The surface this binder covers lies on a bacterial toxin of the VapC family, from a type II toxin-antitoxin system; such toxins are typically ribonucleases that cut RNA. The patch is mixed. F13, A70 and the backbone around G29 and G71 offer nonpolar or neutral footing, V31 and P35 add two more greasy spots, and R25 and R69 bring positive charge. Everything here, structures and binding outcomes alike, was computed; nothing was measured.

Target sequence: MRLLFDTHLLLWFTAGDARFTAQAREMLGDVRNEPLFSSISIWEIGIKQAAGRPDFRWDAKEVETTLRRAGWGELPFNALHAQHAAALPLYHRDPFDRALIGQAISETVTLLTVDTTLTRYPGPILLVYP

The starting binder is a 77-residue minibinder of three helices. Helix 1 supplies most of the contacts and helix 2 the rest, while helix 3 stays clear of the target.

Starting binder sequence: SLADILRSIIARLRRVILEIREGNSADARAELKRLLKNYREVRREAKREGKDADLSDDELDEMDEIAAEVERVLRRR

Here is the predicted structure of the unmutated complex.
């Protein structure tokens, strides 16, 4: 199964944060699954890095390098993904999360998230628990 | 964590071996070489930093066996 990990899960994976859940770790270790990261997540990380928040210590280039080093694939963002994202109901306003959902619908990939508000959307969304 | 990176690399190596055995191998050998190189680099890094304590002896043995299988696959051609 092709698994698109949301931005928080990417950050937690690269940092070794315990919030990268046991369920997410189990799915990542299953040979039947293919872990993916979105170019949208790299953009979001870059924006937050540039904002200079004192508690945000990630480097977008380092995150991307770590994910590729770990054997993860990239899911590039395109116009079809954008059209699906734009058509989503306004249950959740974060444009990065909406873009990820649009990609999941467009490509028929499963979006892994810890954010319960995303499960209100149609599409292959899997909530992963601690 | 370095342990999670190693687990991810090992899972990818196992997948690529299965793809080769199923005959879907156009770029598979290059991918095995790349992933094995990454595995060995991260493995050495984990040892230097003492971070391999997050992996059980059984898990480390399994990882080493998978890496050895990849080397055998790469040597046969």
């Amino acid at each position: 199964m092709r698994l698109l990990f949301d931005t928080h899960l990417l950050l937690w994976f690269t940092a070794g944060d315990a919030r990268f859940t046991a369920q997410a770790r189990e799915m990542l270790g299953d040979v039947r699954n293919e872990p993916l990261f979105s170019s949208i997540s790299i953009w979001e990380i870059g924006i937050k890095q540039a904002a200079g928040r004192p508690d945000f210590r990630w480097d977008a280039k380092e995150v991307e390098t770590t994910l590729r080093r770990a054997g993860w694939g990239e899911l590039p963002f395109n116009a079809l993904h954008a059209q699906h994202a734009a058509a989503l109901p306004l249950y959740h306003r974060d444009p990065f999360d909406r873009a990820l959902i649009g990609q999941a619908i467009s490509e028929t990939v499963t979006l892994l998230t810890v954010d319960t508000t995303l499960t209100r959307y149609p599409g292959p969304i899997l909530l992963v628990y601690p | 964590s370095l342990a999670d990176i190693l687990r991810s690399i090992i899972a990818r190596l196992r997948r690529v071996i299965l793809e080769i055995r199923e005959g879907n191998s156009a770029d598979a050998r290059a991918e095995l070489k790349r992933l094995l190189k990454n595995y060995r680099e991260v493995r050495r890094e984990a040892k230097r930093e003492g971070k391999d304590a997050d992996l059980s002896d059984d898990e480390l043995d399994e990882m080493d066996e998978i890496a050895a299988e990849v080397e055998r696959v790469l040597r046969r051609r």

In each step, replacements were made on the incumbent, the best design so far. A variant that ranked higher became the new incumbent; otherwise its replacements were dropped.

### Step 1: I5K and I9N

Both positions lie on helix 1 of the binder. I5 rested against the target's F13, T66 and A70, and I9 against A70. The replacements put a positive charge at 5 and a polar amide at 9.

It was through I5K and I9N that the binder was modified, and its predicted affinity for the target fell sharply. The incumbent stayed. The model could not place the variant reliably, so its contacts cannot be read. A likely reason is that charged and polar groups suit this nonpolar footing poorly.

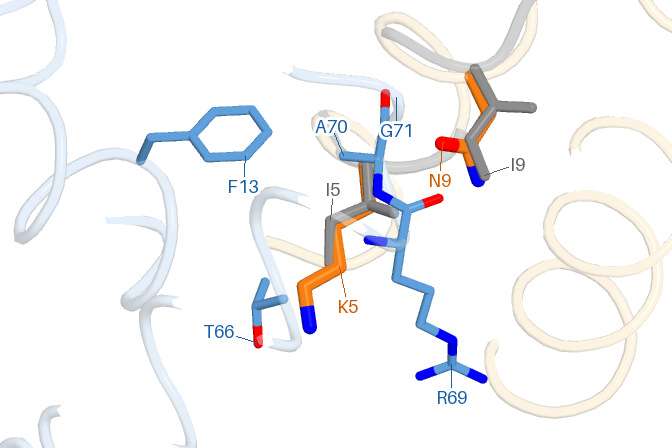
I5K and I9N laid onto the earlier design's pose, with the old side chains gray, the new ones orange and the target's residues, including F13, T66 and A70, blue. Only one of the repeated predictions is pictured each time, with dashes for its possible hydrogen bonds; the text goes by what most predictions agree on, which may be fewer bonds.

### Step 2: I5V and D52E

I5 still met F13, T66 and A70. D52, in a binder loop, had no steady contact with the target. I5V shortened a nonpolar side chain, and D52E lengthened an acidic one.

In the event of I5V and D52E, affinity for the target would probably increase. This variant became the incumbent, carrying both replacements forward. V5 kept F13 and A70 but lost T66, and E52 still touched nothing. Elsewhere, the backbone of S1 gained a hydrogen bond to the backbone of T14, R14 came to rest on V31, and D4 no longer lay against R25. Perhaps the smaller side chain fitted better, but the two replacements were not separated.

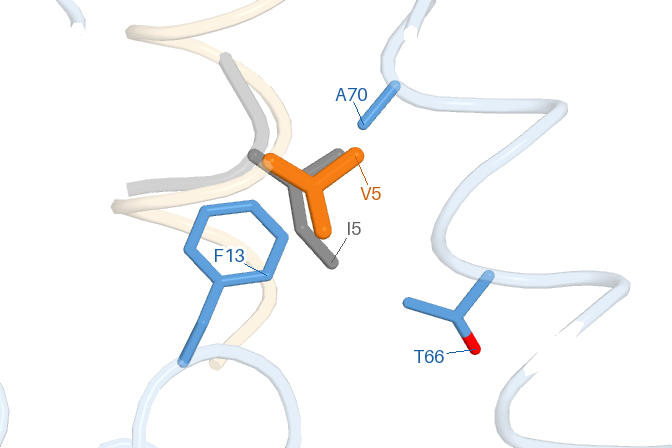
I5V beside the target's F13, T66 and A70.

### Step 3: R14V and N38D

R14, on helix 1, lay against the target's V31. N38, on helix 2, lay against R69, and its side chain hydrogen-bonded to that residue's backbone.

Think of R14V and N38D together as a severe predicted downgrade to binding. The incumbent stayed. V14 kept its contact with V31, but D38 made only faint contact with R68 and R69, and L18 of the binder lost V31. The lost hydrogen bond at 38 is the more visible suspect: a negative charge near R69 did not make up for the missing amide.

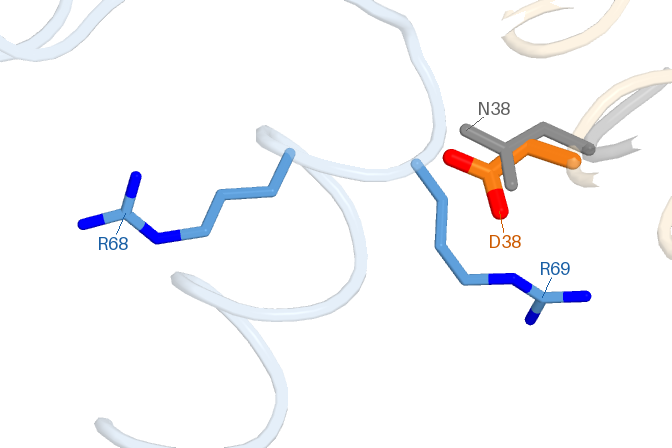
N38D beside the target's R68 and R69.

### Step 4: R12N, N38D, E41D and E45F

R12 lay against P35 and G71, and N38 held R69 as before. On the same helix as N38, E41 grazed R69 and E45 formed a salt bridge with it. E45F exchanged that charge for an aromatic ring.

This four-residue variant, modelled in complex with the target, was seemingly a far weaker binder, and the incumbent stayed. No dependable placement emerged. Losing the charge at 45 probably hurt, since a phenylalanine cannot form a salt bridge with R69, but the other three replacements may share the blame.

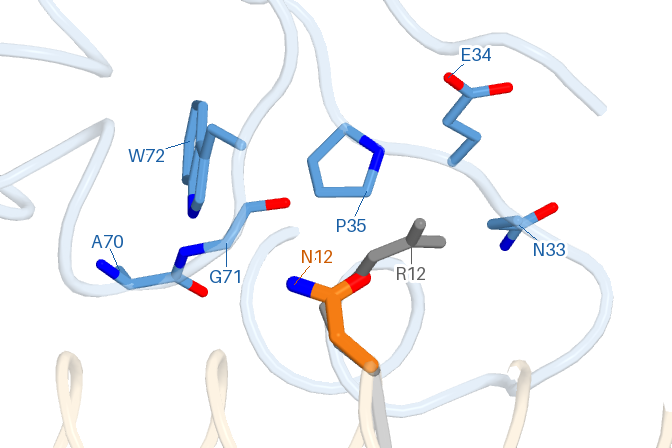
R12N laid onto the earlier design's pose, near the target's N33, P35 and G71.

### Step 5: A11L and L18F

A11 sat against the target's G29, and L18, further along helix 1, against V31. Both replacements added bulk.

It was through A11L and L18F that the binder was modified, and its predicted affinity fell steeply. The incumbent stayed. L11 still met G29, but F18 found no steady partner. V5 lost F13, and R14 lost V31. Extra bulk may have disturbed the fit of helix 1.

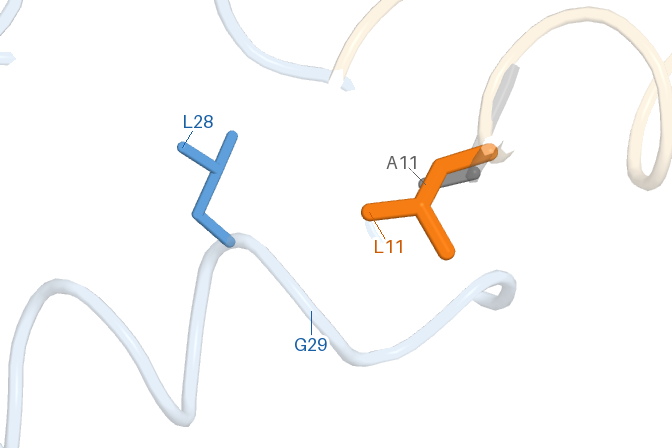
A11L beside the target's L28 and G29.

### Step 6: R7K and R12E

R7 stood near the target's R25, a pairing of like charges. R12 again lay against P35 and G71. R7K preserved the positive charge, while R12E reversed it.

In the event of R7K and R12E, affinity for the target would probably decrease by a wide margin. The incumbent stayed. K7 had no steady contact. E12 kept P35 and G71, R15 moved against E34, and S1 lost its backbone hydrogen bond with F13. With E34 close by, a negative charge at 12 was plausibly unwelcome.

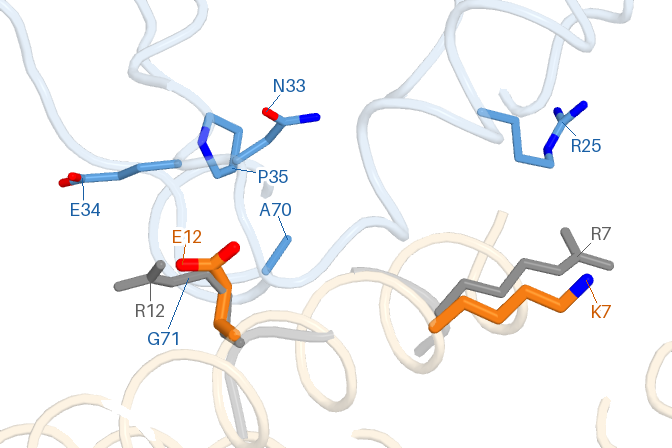
R7K and R12E, with the target's R25, E34, P35 and G71 among the residues drawn.

### Step 7: R7E, I9D, R14Y and R15K

R7 faced R25 at close range, and I9 now rested on R69 and A70. R14 lay against V31, as did R15, whose side chain also hydrogen-bonded to the V31 backbone.

Think of these four replacements as a heavy downgrade to binding, by the model's estimate. The incumbent stayed, and the variant had no trustworthy pose. R7E should have favored R25 on charge alone, yet it did not rescue the design. The loss of a nonpolar side chain at 9 is one likely cost.

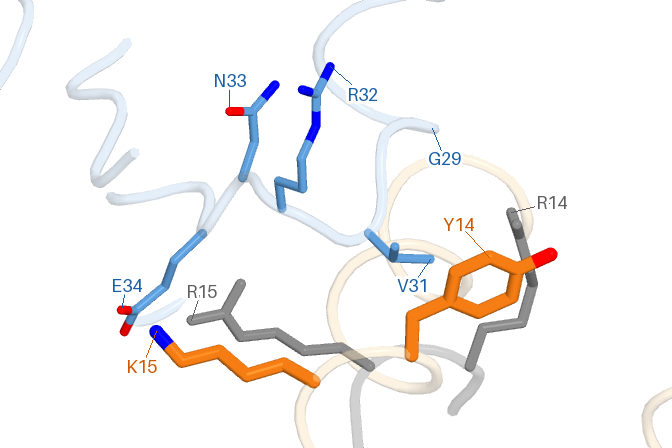
R14Y and R15K laid onto the earlier design's pose, near the target's V31, N33 and E34.

### Step 8: R7M, R12V, R15K and L18A

The old contacts were R7's proximity to R25, R12's footing on P35 and G71, R15's packing and hydrogen bond at V31, and L18's contact with V31. Three of the four replacements altered or removed a long arginine.

The variant, modelled in complex with the target, was seemingly a much weaker binder. The incumbent stayed. V12 kept only G71, K15 shifted to E34, and M7 and A18 had no steady contact. The shorter side chains at 12 and 18 probably gave up reach.

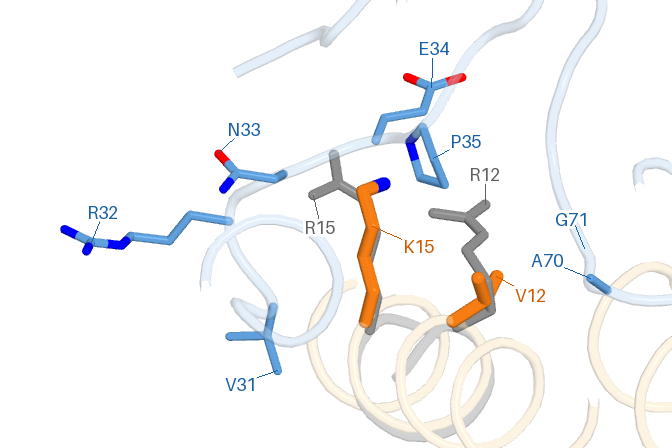
R12V and R15K beside the target's V31, E34, P35 and G71.

### Step 9: E31R, R48A, E65R and V70A

None of the four touched the target steadily. E31 and R48 are on helix 2, E65 and V70 on helix 3. Two replacements turned negative charges positive, and two left alanines.

It was through these four replacements that the binder was modified, and its predicted affinity for the target rose. All four were carried forward in the new incumbent. The new residues touched nothing either, but E41 gained a salt bridge with R69 while L18 lost V31. The contacts do not show which replacement helped, or how.

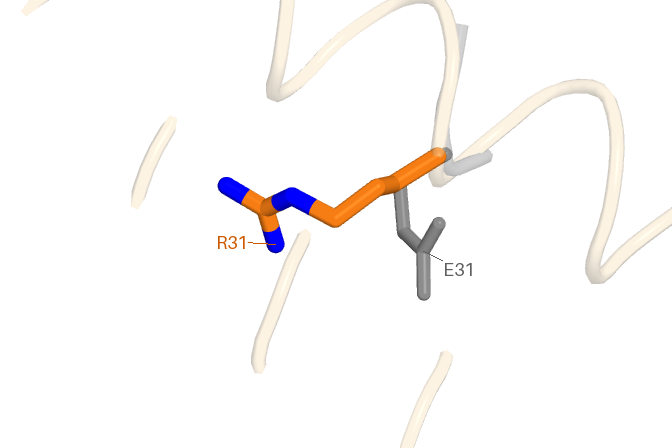
E31R on helix 2 of the binder, with no target residue close enough to be drawn.

### Step 10: I9L and L35A

I9 rested on the target's R69 and A70. L35, on helix 2, only grazed G71.

In the event of I9L and L35A, affinity for the target would probably drop sharply. The incumbent stayed. L9 kept both of its contacts, and A35 had none. R15 moved against E34, while R12 lost P35 and its hydrogen bonds to the backbones of L28 and N33. The damage appeared mostly at R12, and the contacts do not reveal which replacement caused it.

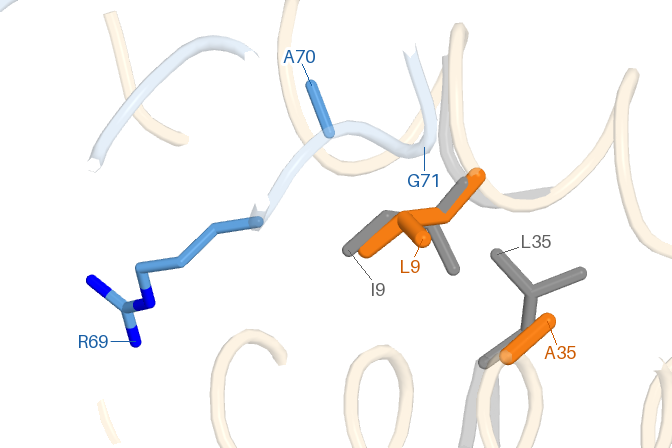
I9L and L35A beside the target's R69, A70 and G71.

### Step 11: D4R, A11D, R12M and E41M

D4 touched F13 and formed a salt bridge with the target's R25. A11 met G29. R12 met P35 and G71 and hydrogen-bonded to the backbones of L28 and N33. E41 was paired with R69.

Think of this set as a large predicted downgrade to binding. The incumbent stayed. R4 found new partners, touching F13, G16 and F20 and hydrogen-bonding to the backbones of W12 and D17. D11 kept G29, M12 kept P35 and G71, and M41 touched nothing. R15 gained a salt bridge with E34, but S1, V5 and S8 lost contacts. Giving up acids opposite R25 and R69 was a likely cost.

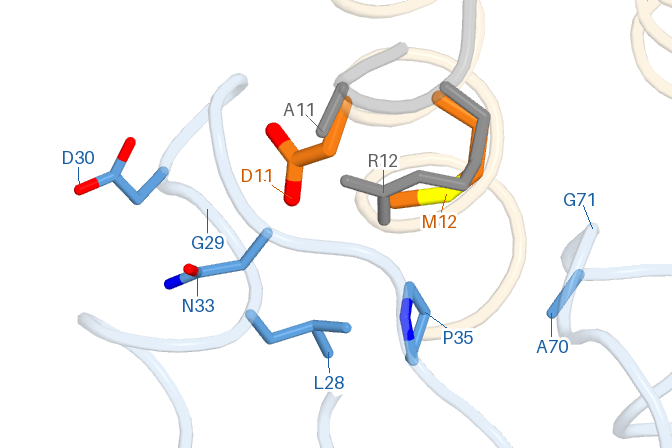
A11D and R12M, with the target's G29, N33, P35 and G71 among the residues drawn.

### Step 12: V5A, A11E, R14K and E45Q

V5 met F13 and A70, A11 met G29, and R14 met V31. E45 formed a salt bridge with R69, which a neutral glutamine cannot do.

This variant, modelled in complex with the target, was seemingly a far weaker binder. The incumbent stayed, and no pose was dependable. Less nonpolar surface at 5 and a lost charge at 45 are both plausible causes.

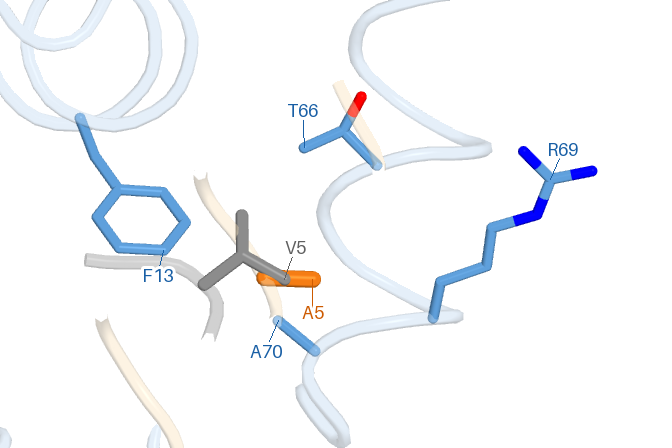
V5A near the target's F13, T66, R69 and A70.

### Step 13: D4E, R12K, L35K and V42A

D4 and R12 held the contacts described in step 11. L35 grazed G71, and V42 grazed R69.

It was through these replacements that the binder was modified, and its predicted affinity fell heavily. The incumbent stayed. E4 kept both F13 and the salt bridge with R25, and A42 still grazed R69. K12, however, held only G71, and K35 held nothing. V5 exchanged F13 for R69, S8 lost L28, and I9 lost R69. Lysine's positive charge alone apparently did not reproduce arginine's contacts at 12.

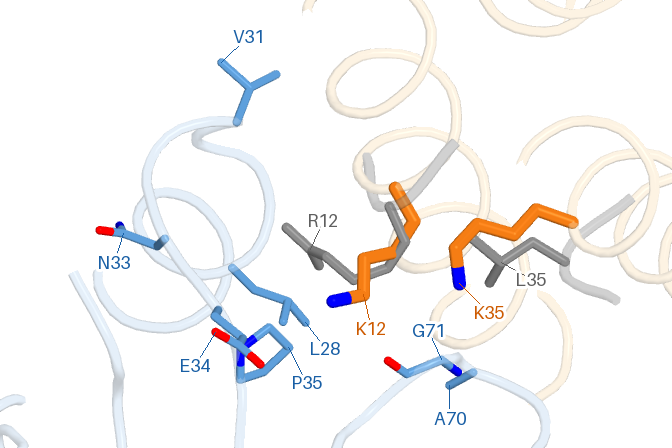
R12K and L35K, with the target's L28, N33, P35 and G71 among the residues drawn.

### Step 14: V5L and R15F

V5 rested on F13 and A70, and R15 on V31. Both new side chains were nonpolar.

In the event of V5L and R15F, affinity for the target would probably fall a long way. The incumbent stayed. L5 kept both contacts, but F15 only brushed V31. S1 lost its hydrogen bond with T14, and R12 lost the one to L28. Bulk at 5 or the missing charge at 15 could be responsible.

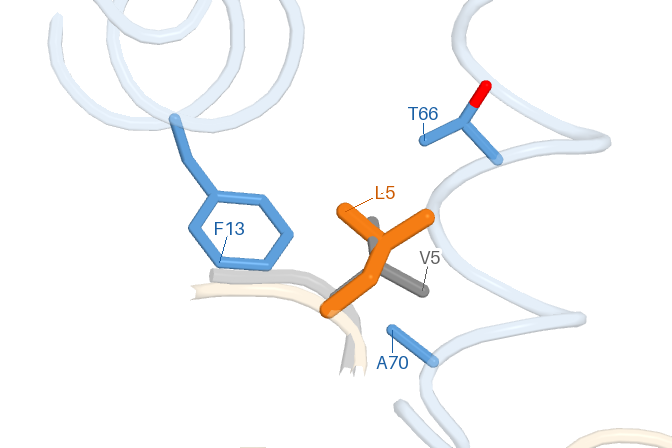
V5L beside the target's F13, T66 and A70.

### Step 15: R12W and E45W

R12 held P35, G71 and the backbones of L28 and N33, while E45 held R69 by charge. Both became tryptophan.

Think of R12W and E45W as a marked downgrade to binding, as predicted. The incumbent stayed. W12 touched E34, P35 and G71 and hydrogen-bonded to the G71 backbone, yet W45 only skimmed R69. R15 and V42 gained contacts, while S8 lost L28 and E41 lost its salt bridge. The lost charge pairing around R69 probably outweighed the added aromatic surface.

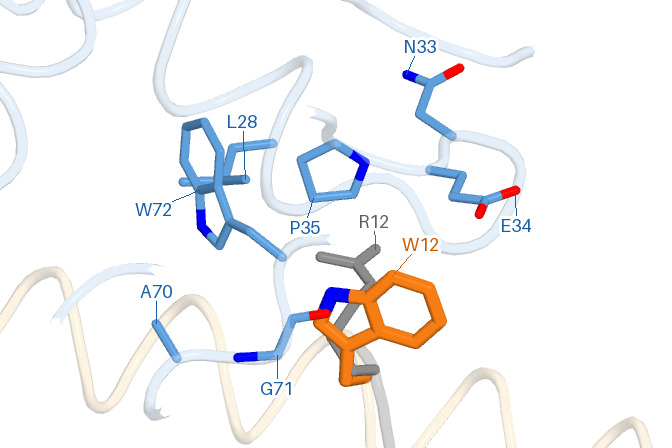
R12W, with the target's N33, E34, P35 and G71 among the residues drawn.

### Step 16: R12V and R15V

R12 kept its contacts from the previous step's incumbent, and R15 lay against V31. Valine is shorter than arginine and uncharged.

The variant, modelled in complex with the target, was seemingly a much weaker binder. The incumbent stayed, and no reliable pose was found. Two positive charges and their reach were lost together, a likely reason for the fall.

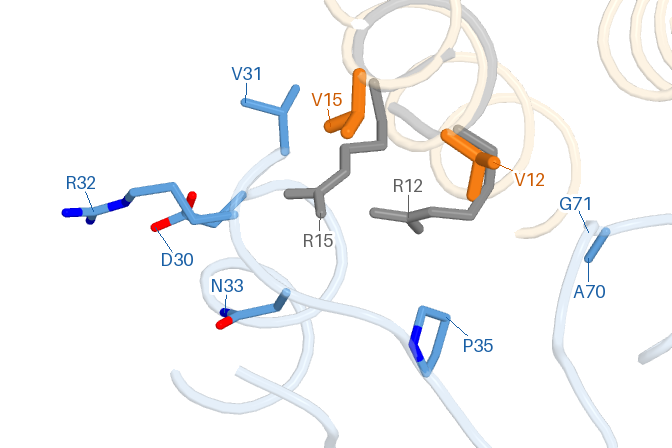
R12V and R15V laid onto the earlier design's pose, near the target's V31, N33, P35 and G71.

### Step 17: V5D, I9E, R14E and E41D

V5 rested on F13 and A70, I9 on R69 and A70, and R14 on V31, while E41 was paired with R69. Three replacements introduced new negative charges on helix 1.

It was through these four replacements that the binder was modified, and its predicted affinity fell drastically. The incumbent stayed, again without a dependable variant pose. Acids at 5 and 9 probably sat badly on the nonpolar footing.

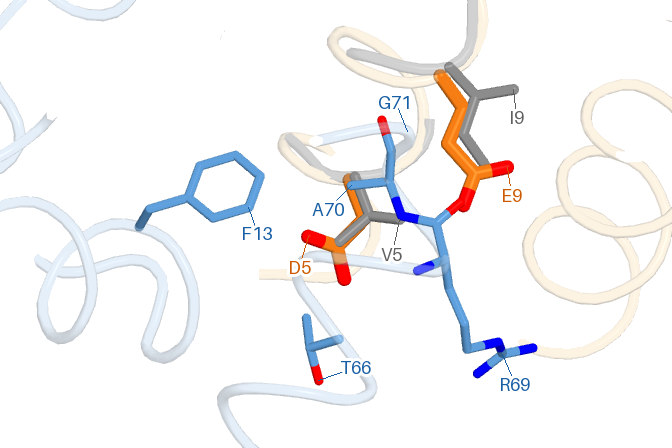
V5D and I9E laid onto the earlier design's pose, near the target's F13, T66, R69 and A70.

### The best design and what the target wants

The best design overall was the one from step 9, which also carries the replacements of step 2.

Final binder sequence: SLADVLRSIIARLRRVILEIREGNSADARARLKRLLKNYREVRREAKAEGKEADLSDDELDEMDRIAAEAERVLRRR

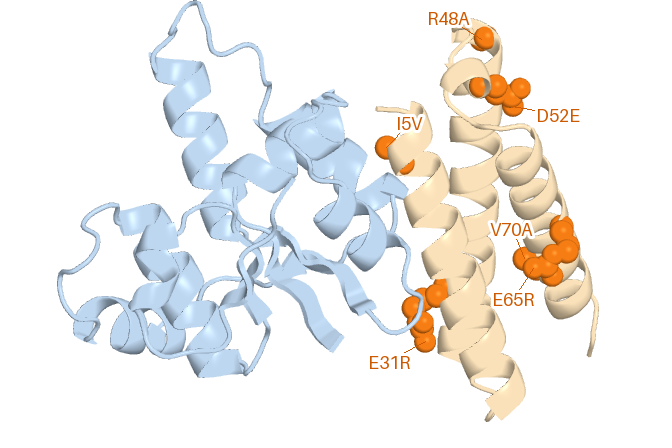
The whole final complex, target pale blue and binder pale orange, with the side chains that differ from the start as orange spheres.

The predictions favor a nonpolar strip on helix 1 of the binder. Position 5 wants a compact side chain against F13 and A70: valine came out ahead, while lysine, alanine, leucine and aspartate all appeared in losing sets. Position 9 is best left as isoleucine, since polar, acidic and even leucine replacements accompanied large losses. Alanine at 11 is the safe choice beside G29.

Around that strip, charge matters. An acid at 4 suits R25, and glutamates at 41 and 45 suit R69. Asparagine at 38 holds the R69 backbone, and aspartate did not replace it successfully. Arginine at 12 reaches P35, G71 and nearby backbone; no substitute tried there was in a winning set. Arginines at 14 and 15 are also worth keeping, though less is known about each alone. R7 sits near the like-charged R25, yet none of its replacements came with a gain.

What to avoid, then, is charge on the nonpolar strip, added bulk at 5 or 11, and loss of the acids facing R25 and R69. Replacements always came in groups, so these are leanings, not proofs. Step 9 adds a last caution: residues far from the interface can accompany a predicted gain that the contacts do not explain.